# A nanobody against stage VI sporulation protein F

The target was stage VI sporulation protein F from Negativicoccus succinicivorans.

Target sequence: MEKMEMLRQLTDQIDMEQVQDLYRRFKAGEINQSDYEAKVRSLVETVGAKVTGAPLTEEQTQEMTQMVITSGQQLGATLGNNEILNKLKNTLP

Starting nanobody, numbered sequentially along the chain: QVQLQESGGGLVQAGGSLRLSCAASGSTSSLLYLTWYRQAPGKQREWVATMVLEVLMEYASSVEGRFTLSRDNAKNTVYLQMNSLKPEDTAVYYCNLRVKGVEYWGQGTQVTVSS

The predicted pose of the binder on its target:
């Protein structure tokens, strides 16, 4: 499955409201950063397996988890988080 | 129940710039998979650029380096900044938003680049 088709199907299924709620809980101190990132990773793994019919590779999981984390933080924050975009740009292949 | 409104098209001389806007309204709060297409007279619709998860931007090779996607989440709007325009960029530009497997299209905005 090509990367863009996989991303299209992932965006169809991923619950970004749940991702935003996880970010809110992290910012409120209810969960730590490691726990927050692990929970987002678990959502990505579940959706990825559903849309592809097989477990994602480690590389796919890391890349997509980072994209979802950054997107959820931007949706949960007002404008001004251009620093996250710069970091994502440096970590994607 | 998503509606897309494109704007910013017009007539510009070669080498000039335009910024297109795609504003989304209705029941969606996020722009997770948004694509610009264009169609010149007598030609098939051509992919231009896609924004994924508001953070990954991909461009057709014919426009890479000249066109830039950006967004304003407060306005639920995606922009296509078009620099160094060429006559071959002349087309109707369409915005497409995919939400949970359903695609929504704008009406298109005309871009005309004179030599």

However plausible they seem, the structures and binding effects described here were computed, not measured.

## The contacts with target M4 and T11

The binder was modified by T50I, and its predicted affinity fell sharply. T50, in CDR2, had rested against the target's M4. Isoleucine replaces the hydroxyl with a bulkier hydrocarbon arm, perhaps an awkward fit, but the mutant gave no reliable complex to inspect. The starting design remained the template.

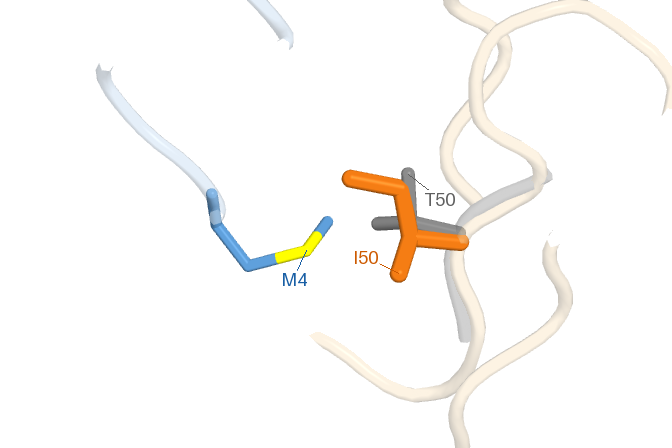
T50I overlaid on the template's pose near target M4, with the old side chain gray, the new one orange and target residues blue. Throughout, dashed lines are the polar contacts of just the one model drawn; some don't hold up in repeat predictions, and the text doesn't count them.

The L32A mutant's predicted affinity was lower than the template's. In CDR1, L32 had touched the target's T11 and M16. Alanine kept T11 but lost M16, and the binder's Y33 also slipped off T11. The leucine's length probably served to cover the hydrophobic methionine.

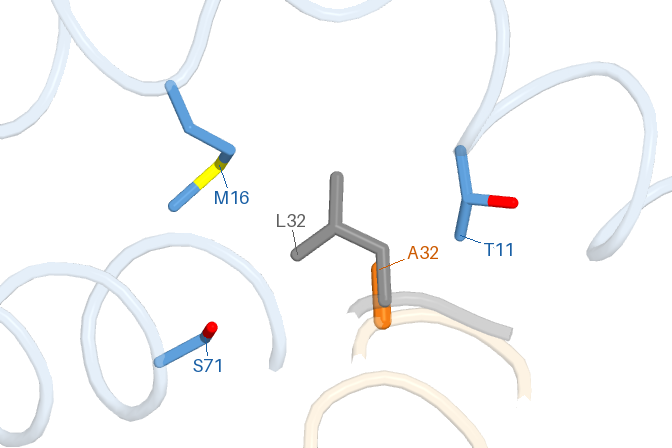
L32A beside target T11, M16 and S71.

The calculations indicated that T50F/V52F/L53Q strongly disfavored complex formation. These CDR2 residues had lain against the target: T50 at M4, V52 at L7, and L53 at T11, M67 and S71. Adding aromatic bulk and an amide to this largely nonpolar contact left no dependable pose, and no single mutation could be blamed.

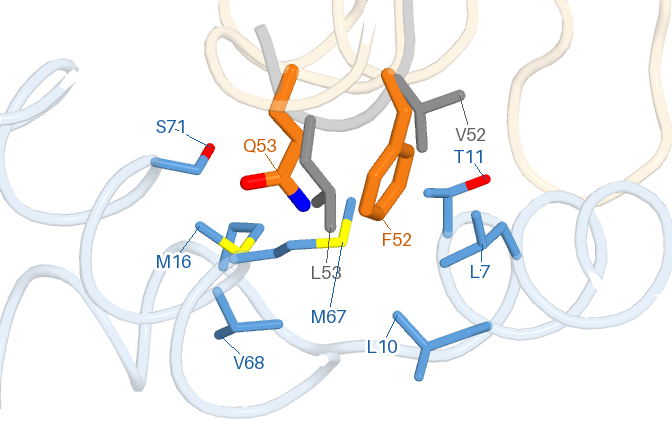
V52F and L53Q overlaid on the template's pose near target L7, T11, M67 and S71.

## CDR2 along target L7 and M67

With L56M, modelled binding came out about equal to the template's. The binder's L56 had touched only the target's M67, whereas methionine also reached K3, M4 and L7. The cost of ordering a flexible chain may have offset the wider contact, and leucine was kept.

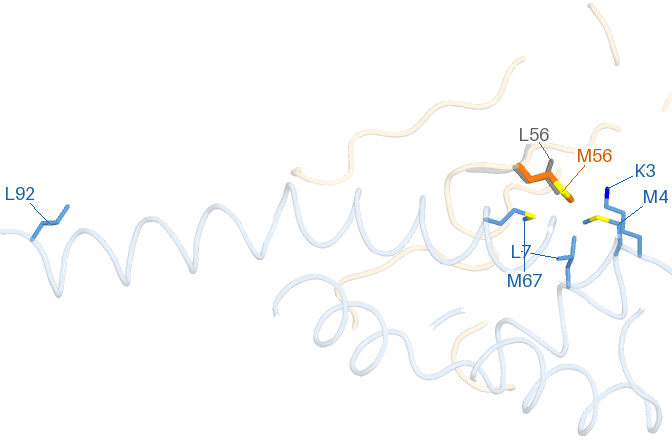
L56M among target K3, M4, L7 and M67.

Mutated by V52I/R98G, the binder was expected to bind much less strongly. V52 had contacted the target's L7, while R98 in CDR3 had formed a salt bridge with the target's D12, despite lying near the like-charged R8. Glycine cannot make that bridge, and isoleucine may have crowded L7. With no credible pose, the effects could not be separated.

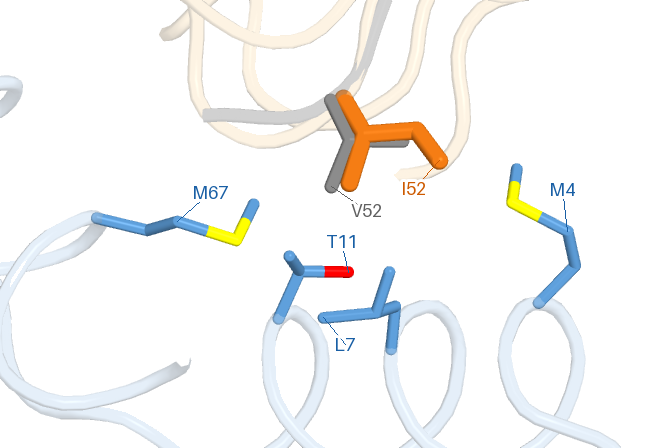
V52I overlaid on the template's pose near target M4, L7, T11 and M67.

L56Y, set against the template, was predicted to bind more strongly. Tyrosine extended leucine's contact with the target's M67 to K3, M4 and L7. Methionine had reached the same residues without benefit, so reach alone was no explanation. A flat, rigid ring plausibly covered this patch better. This mutant became the template.

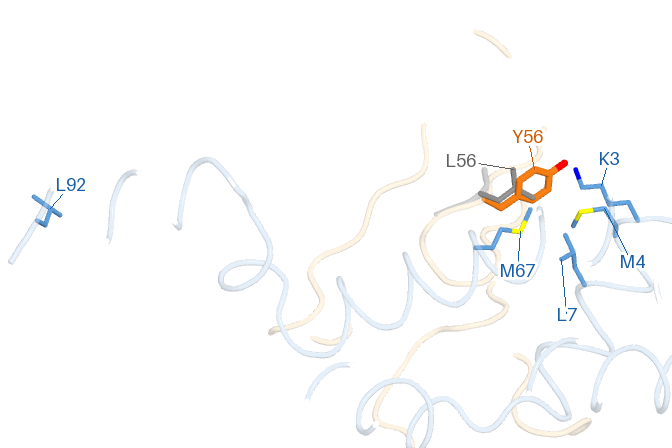
L56Y among target K3, M4, L7 and M67.

## The target helix from M4 to D12

When Y33F was introduced, predicted affinity held steady. In the template, the binder's Y33 lay against the target's M4 and R8. Phenylalanine added L7 and T11, and the binder's V52 picked up M4. The hydroxyl seemed dispensable, but the added contacts brought no clear gain, so tyrosine stayed.

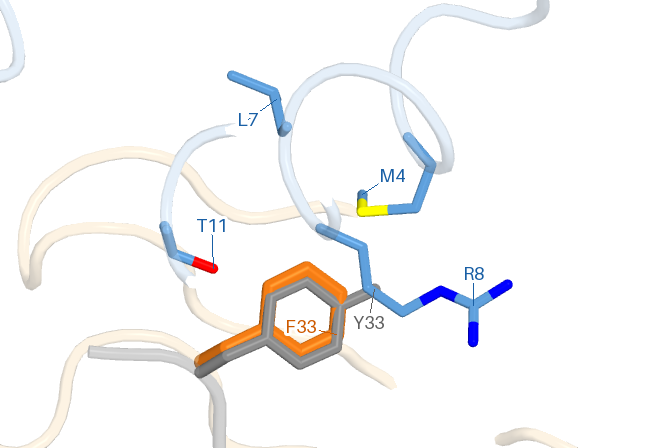
Y33F beside target M4, L7, R8 and T11.

The T50D/E58D mutant appeared, by calculation, to have far lower affinity than the template. The binder's T50 and E58 had both contacted the target's M4. One mutation brought a charge toward that methionine and the other shortened a side chain touching it. Either could have hurt, and no trustworthy pose emerged.

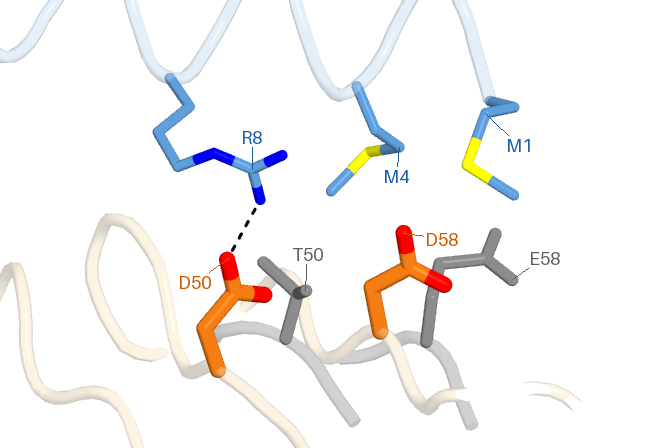
T50D and E58D near target M1, M4 and R8.

According to the calculations, L32I/Y33E/R98I weighed heavily against complex formation, leaving the binder's placement uncertain. The mutations reshaped the leucine at the target's T11 and M16, replaced the ring at M4 and R8 with an acid, and removed the salt bridge to D12. Any attraction between the new glutamate and the target's R8 was apparently insufficient.

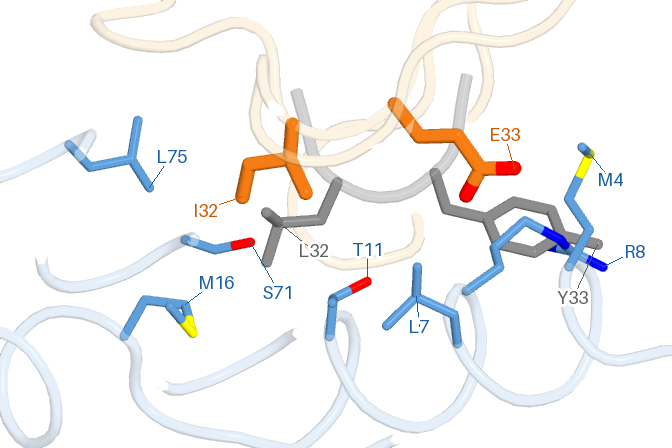
L32I and Y33E near target M4, R8, T11 and M16.

With L53N, predicted binding was much weaker than the template's, and the complex could not be placed reliably. The binder's L53 had nestled among the target's T11, M67 and S71, with a backbone hydrogen bond to S71. Asparagine is similar in size but polar, suggesting that this site wanted a hydrophobic side chain.

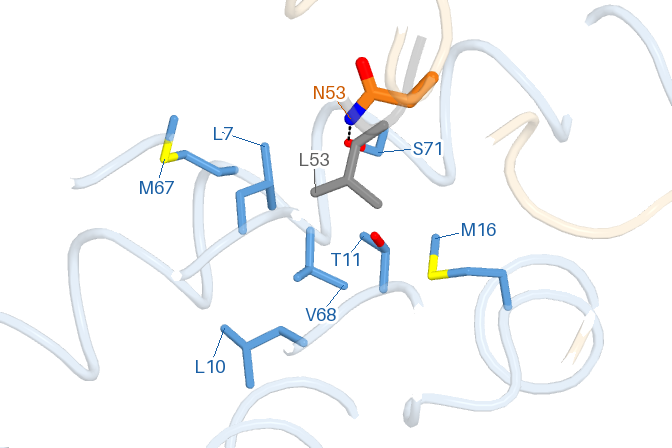
L53N among target T11, M16, M67, V68 and S71.

Once it carried T28S/Y33Q/E54Q, the binder was expected to bind more strongly. Q33 gave up tyrosine's contact with the target's M4, but hydrogen-bonded to R8, including its backbone, and to D12, and touched T11. Q54 stayed against the target's L75, now without a charge, while position 28 made no lasting contact before or after.

Elsewhere, the binder's V52 gained the target's M4, while S30 lost L75, L53 lost M67, and R98 stopped leaning on R8. The new hydrogen bonds were an attractive explanation, but no mutation was isolated. All three passed into the template.

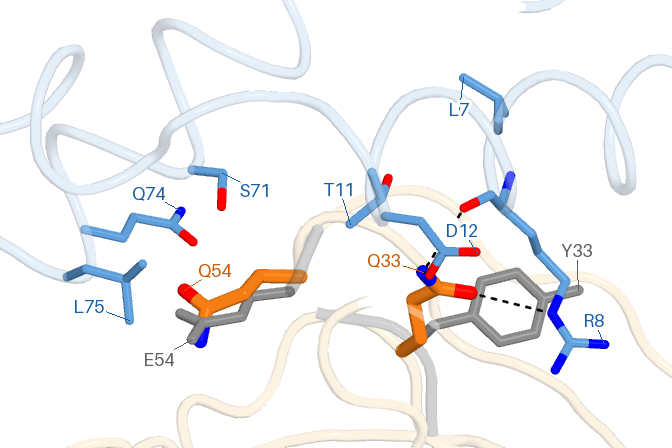
Y33Q and E54Q with target R8, T11, D12 and L75.

## The target helix from M67 to L75

Compared with the template, L53N/Y56E/G101S was predicted to be far weaker and had no well-defined pose. It put an amide by the target's T11 and S71, and an acid in place of the ring covering K3, M4, L7 and M67. It also added a side chain to the binder's G101, whose backbone had hydrogen-bonded to the target's D12. Given its earlier effect, L53N alone might have sufficed.

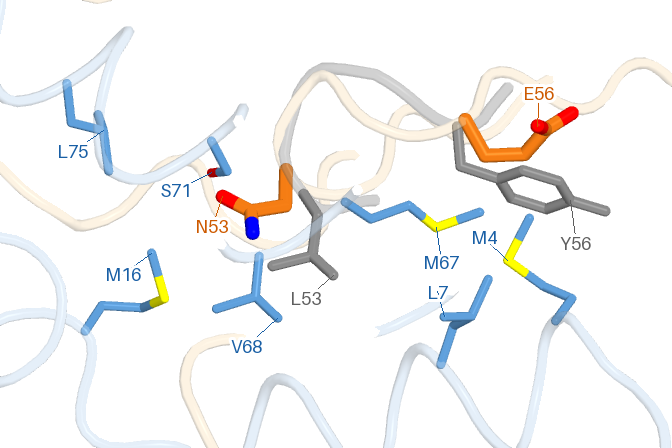
L53N and Y56E overlaid on the template's pose near target M4, L7, M67 and S71.

The binder was next altered by V55F/E103D, and its computed affinity dropped steeply. V55 had contacted the target's M67 and T70, whereas phenylalanine met T70 and S71. In CDR3, E103 had only grazed the target's R8, and aspartate made no stable contact.

The binder's S30 regained the target's L75 and V52 reached R8, but L32 and Q33 both lost T11, and Q33 lost its hydrogen bond to D12. The larger ring may have shifted the binder, although E103D could also have contributed.

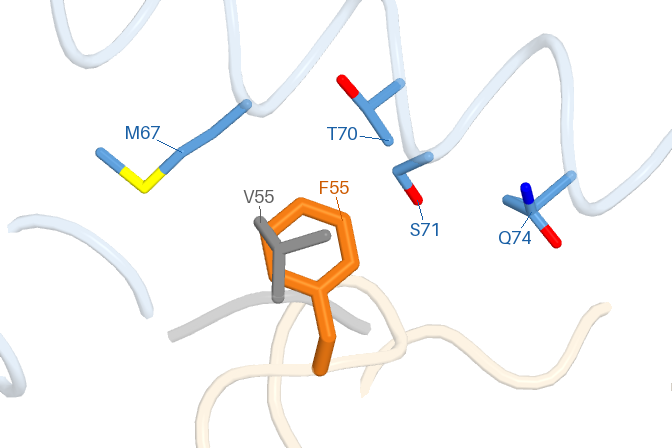
V55F beside target M67, T70, S71 and Q74.

The L53K/V55N mutant's modelled affinity was far below the template's. The binder's L53 had sat against the target's T11 and S71, and V55 against M67 and T70. Lysine and asparagine would both be costly to strip of water here, a likely reason why no convincing complex formed in the model.

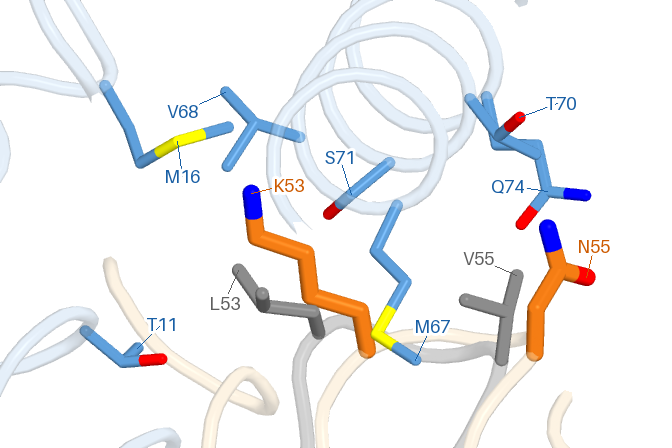
L53K and V55N overlaid on the template's pose near target T11, M67, T70 and S71.

The calculations showed L32F/L53P/V55W to be highly unfavorable to complex formation, with no secure pose. Large rings replaced the leucine at the target's T11 and M16 and the valine at M67 and T70, while proline shortened residue 53 and constrained its backbone. Hydrophobicity alone was apparently not enough, and shape probably mattered too.

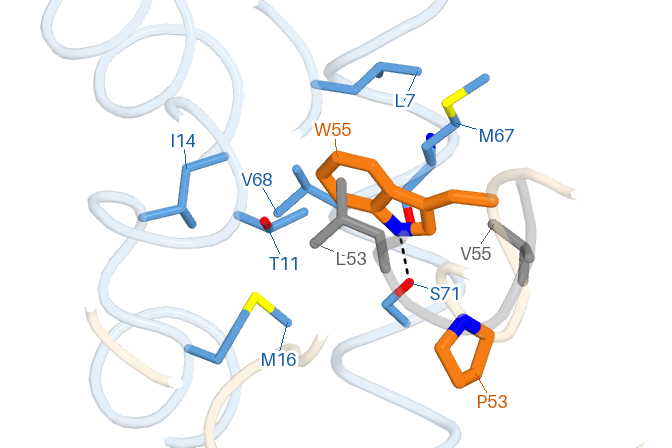
L53P and V55W near target T11, M16, M67 and S71.

## CDR1 and CDR2 across both helices

With Q33F/Q54G, predicted binding came out stronger than the template's. F33 exchanged glutamine's hydrogen bonds to the target's R8 and D12 for a ring lying along M4, L7, R8 and T11. G54 gave up the target's L75 and only brushed Q74. The binder's L53 recovered the target's M67, R98 settled against R8 again, and framework N73 reached L75.

Phenylalanine had earlier been no better than tyrosine, so glycine may have helped by letting CDR2 settle, though the pair was not separated. Both mutations joined the template.

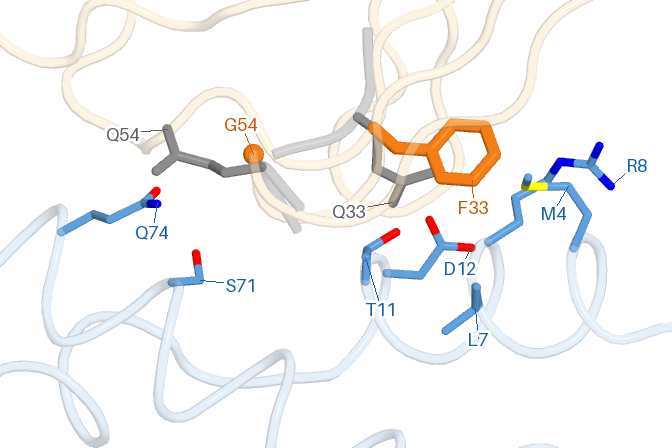
Q33F and Q54G with target M4, L7, R8, T11 and Q74.

Given L32I/T50I/Y56R, the binder was expected to bind far less strongly. I32 kept the target's T11 but lost M16, as alanine had, and I50 still touched M4. R56 kept the target's M67 and formed a salt bridge with E63, but left M4 and L7 and sat near the like-charged K3.

The binder's F33 lost the target's M4 and T11, and V52 traded M4 for M67, while L53 gained M16. The new bridge seemingly could not repay the lost hydrophobic cover, and T50I had already been damaging alone.

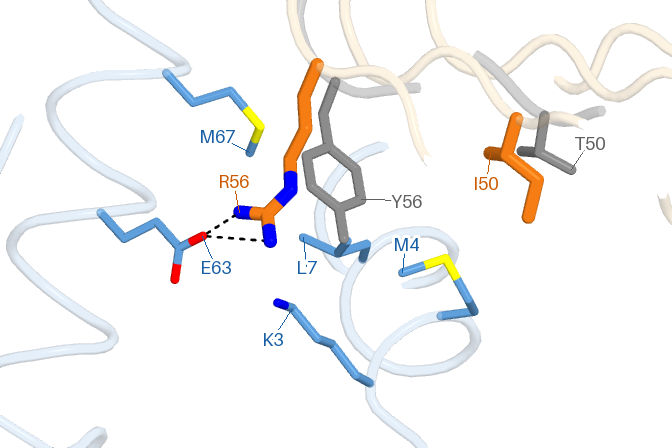
T50I and Y56R with target K3, M4, L7, E63 and M67.

S30H and the template were roughly equivalent in predicted binding. Serine and histidine at this CDR1 position both touched the target's L75. The larger side chain found no new partner, suggesting a tolerant edge of the interface, and serine was retained.

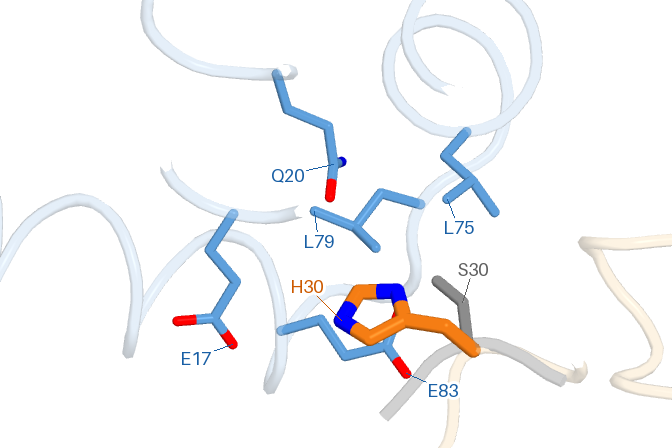
S30H near target Q20, L75 and L79.

L53N was introduced into the current template, and predicted affinity fell sharply. The binder's L53 was again lodged among the target's T11, M67 and S71, its backbone hydrogen-bonded to S71. As before, asparagine yielded no reliable pose, so the apparent need for leucine had survived the surrounding mutations.

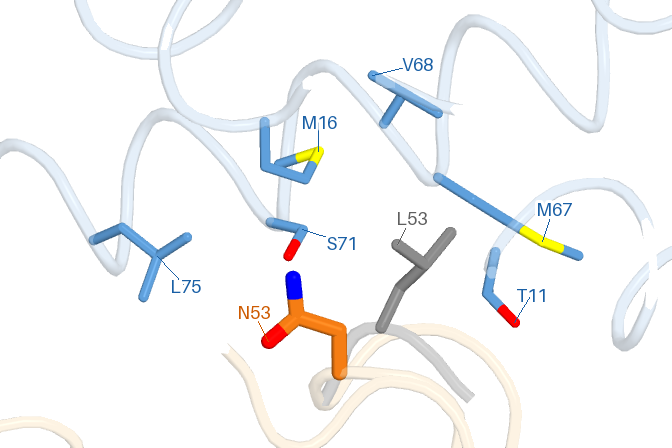
L53N overlaid on the template's pose near target T11, M16, M67 and S71.

## What the target wants from a binder

The best design carried T28S/Y33F/E54G/L56Y relative to the start. It was predicted to bind far better, with a confidently modelled interface.

Final sequence: QVQLQESGGGLVQAGGSLRLSCAASGSSSSLLFLTWYRQAPGKQREWVATMVLGVYMEYASSVEGRFTLSRDNAKNTVYLQMNSLKPEDTAVYYCNLRVKGVEYWGQGTQVTVSS

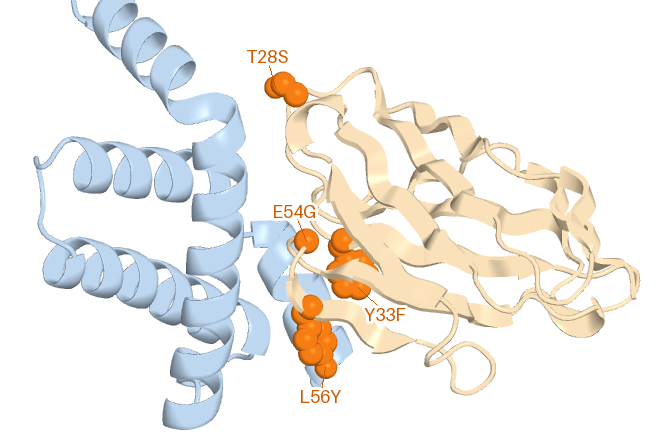
The final complex, with the target pale blue, the binder pale orange and side chains that differ from the start as orange spheres.

The predictions favored well-fitted hydrophobic cover across the target's M4, L7, T11, M16 and M67. On the binder, that meant leucine at 53 between the helices, leucine at 32 to reach M16, and tyrosine at 56, the only mutation that improved predicted binding on its own. The compact T50, V52 and V55 completed the surface, although 52 and 55 were changed only in combinations.

Binder position 33 accommodated an aromatic ring or a hydrogen-bonding glutamine, and the best design paired phenylalanine there with glycine at 54. Position 30 accepted serine or histidine. The favored designs also kept the binder's R98 salt bridge and G101 backbone hydrogen bond to the target's D12, though neither was tested alone. In the final model, framework R71 hydrogen-bonded to the target's S71 and Q74.

The predictions argued most directly against asparagine at binder position 53, alanine at 32 and isoleucine at 50. Less certainly, since these came in combinations, they also disfavored extra bulk at 52 or 55, a charge at 50, 53 or 56, and the loss of R98.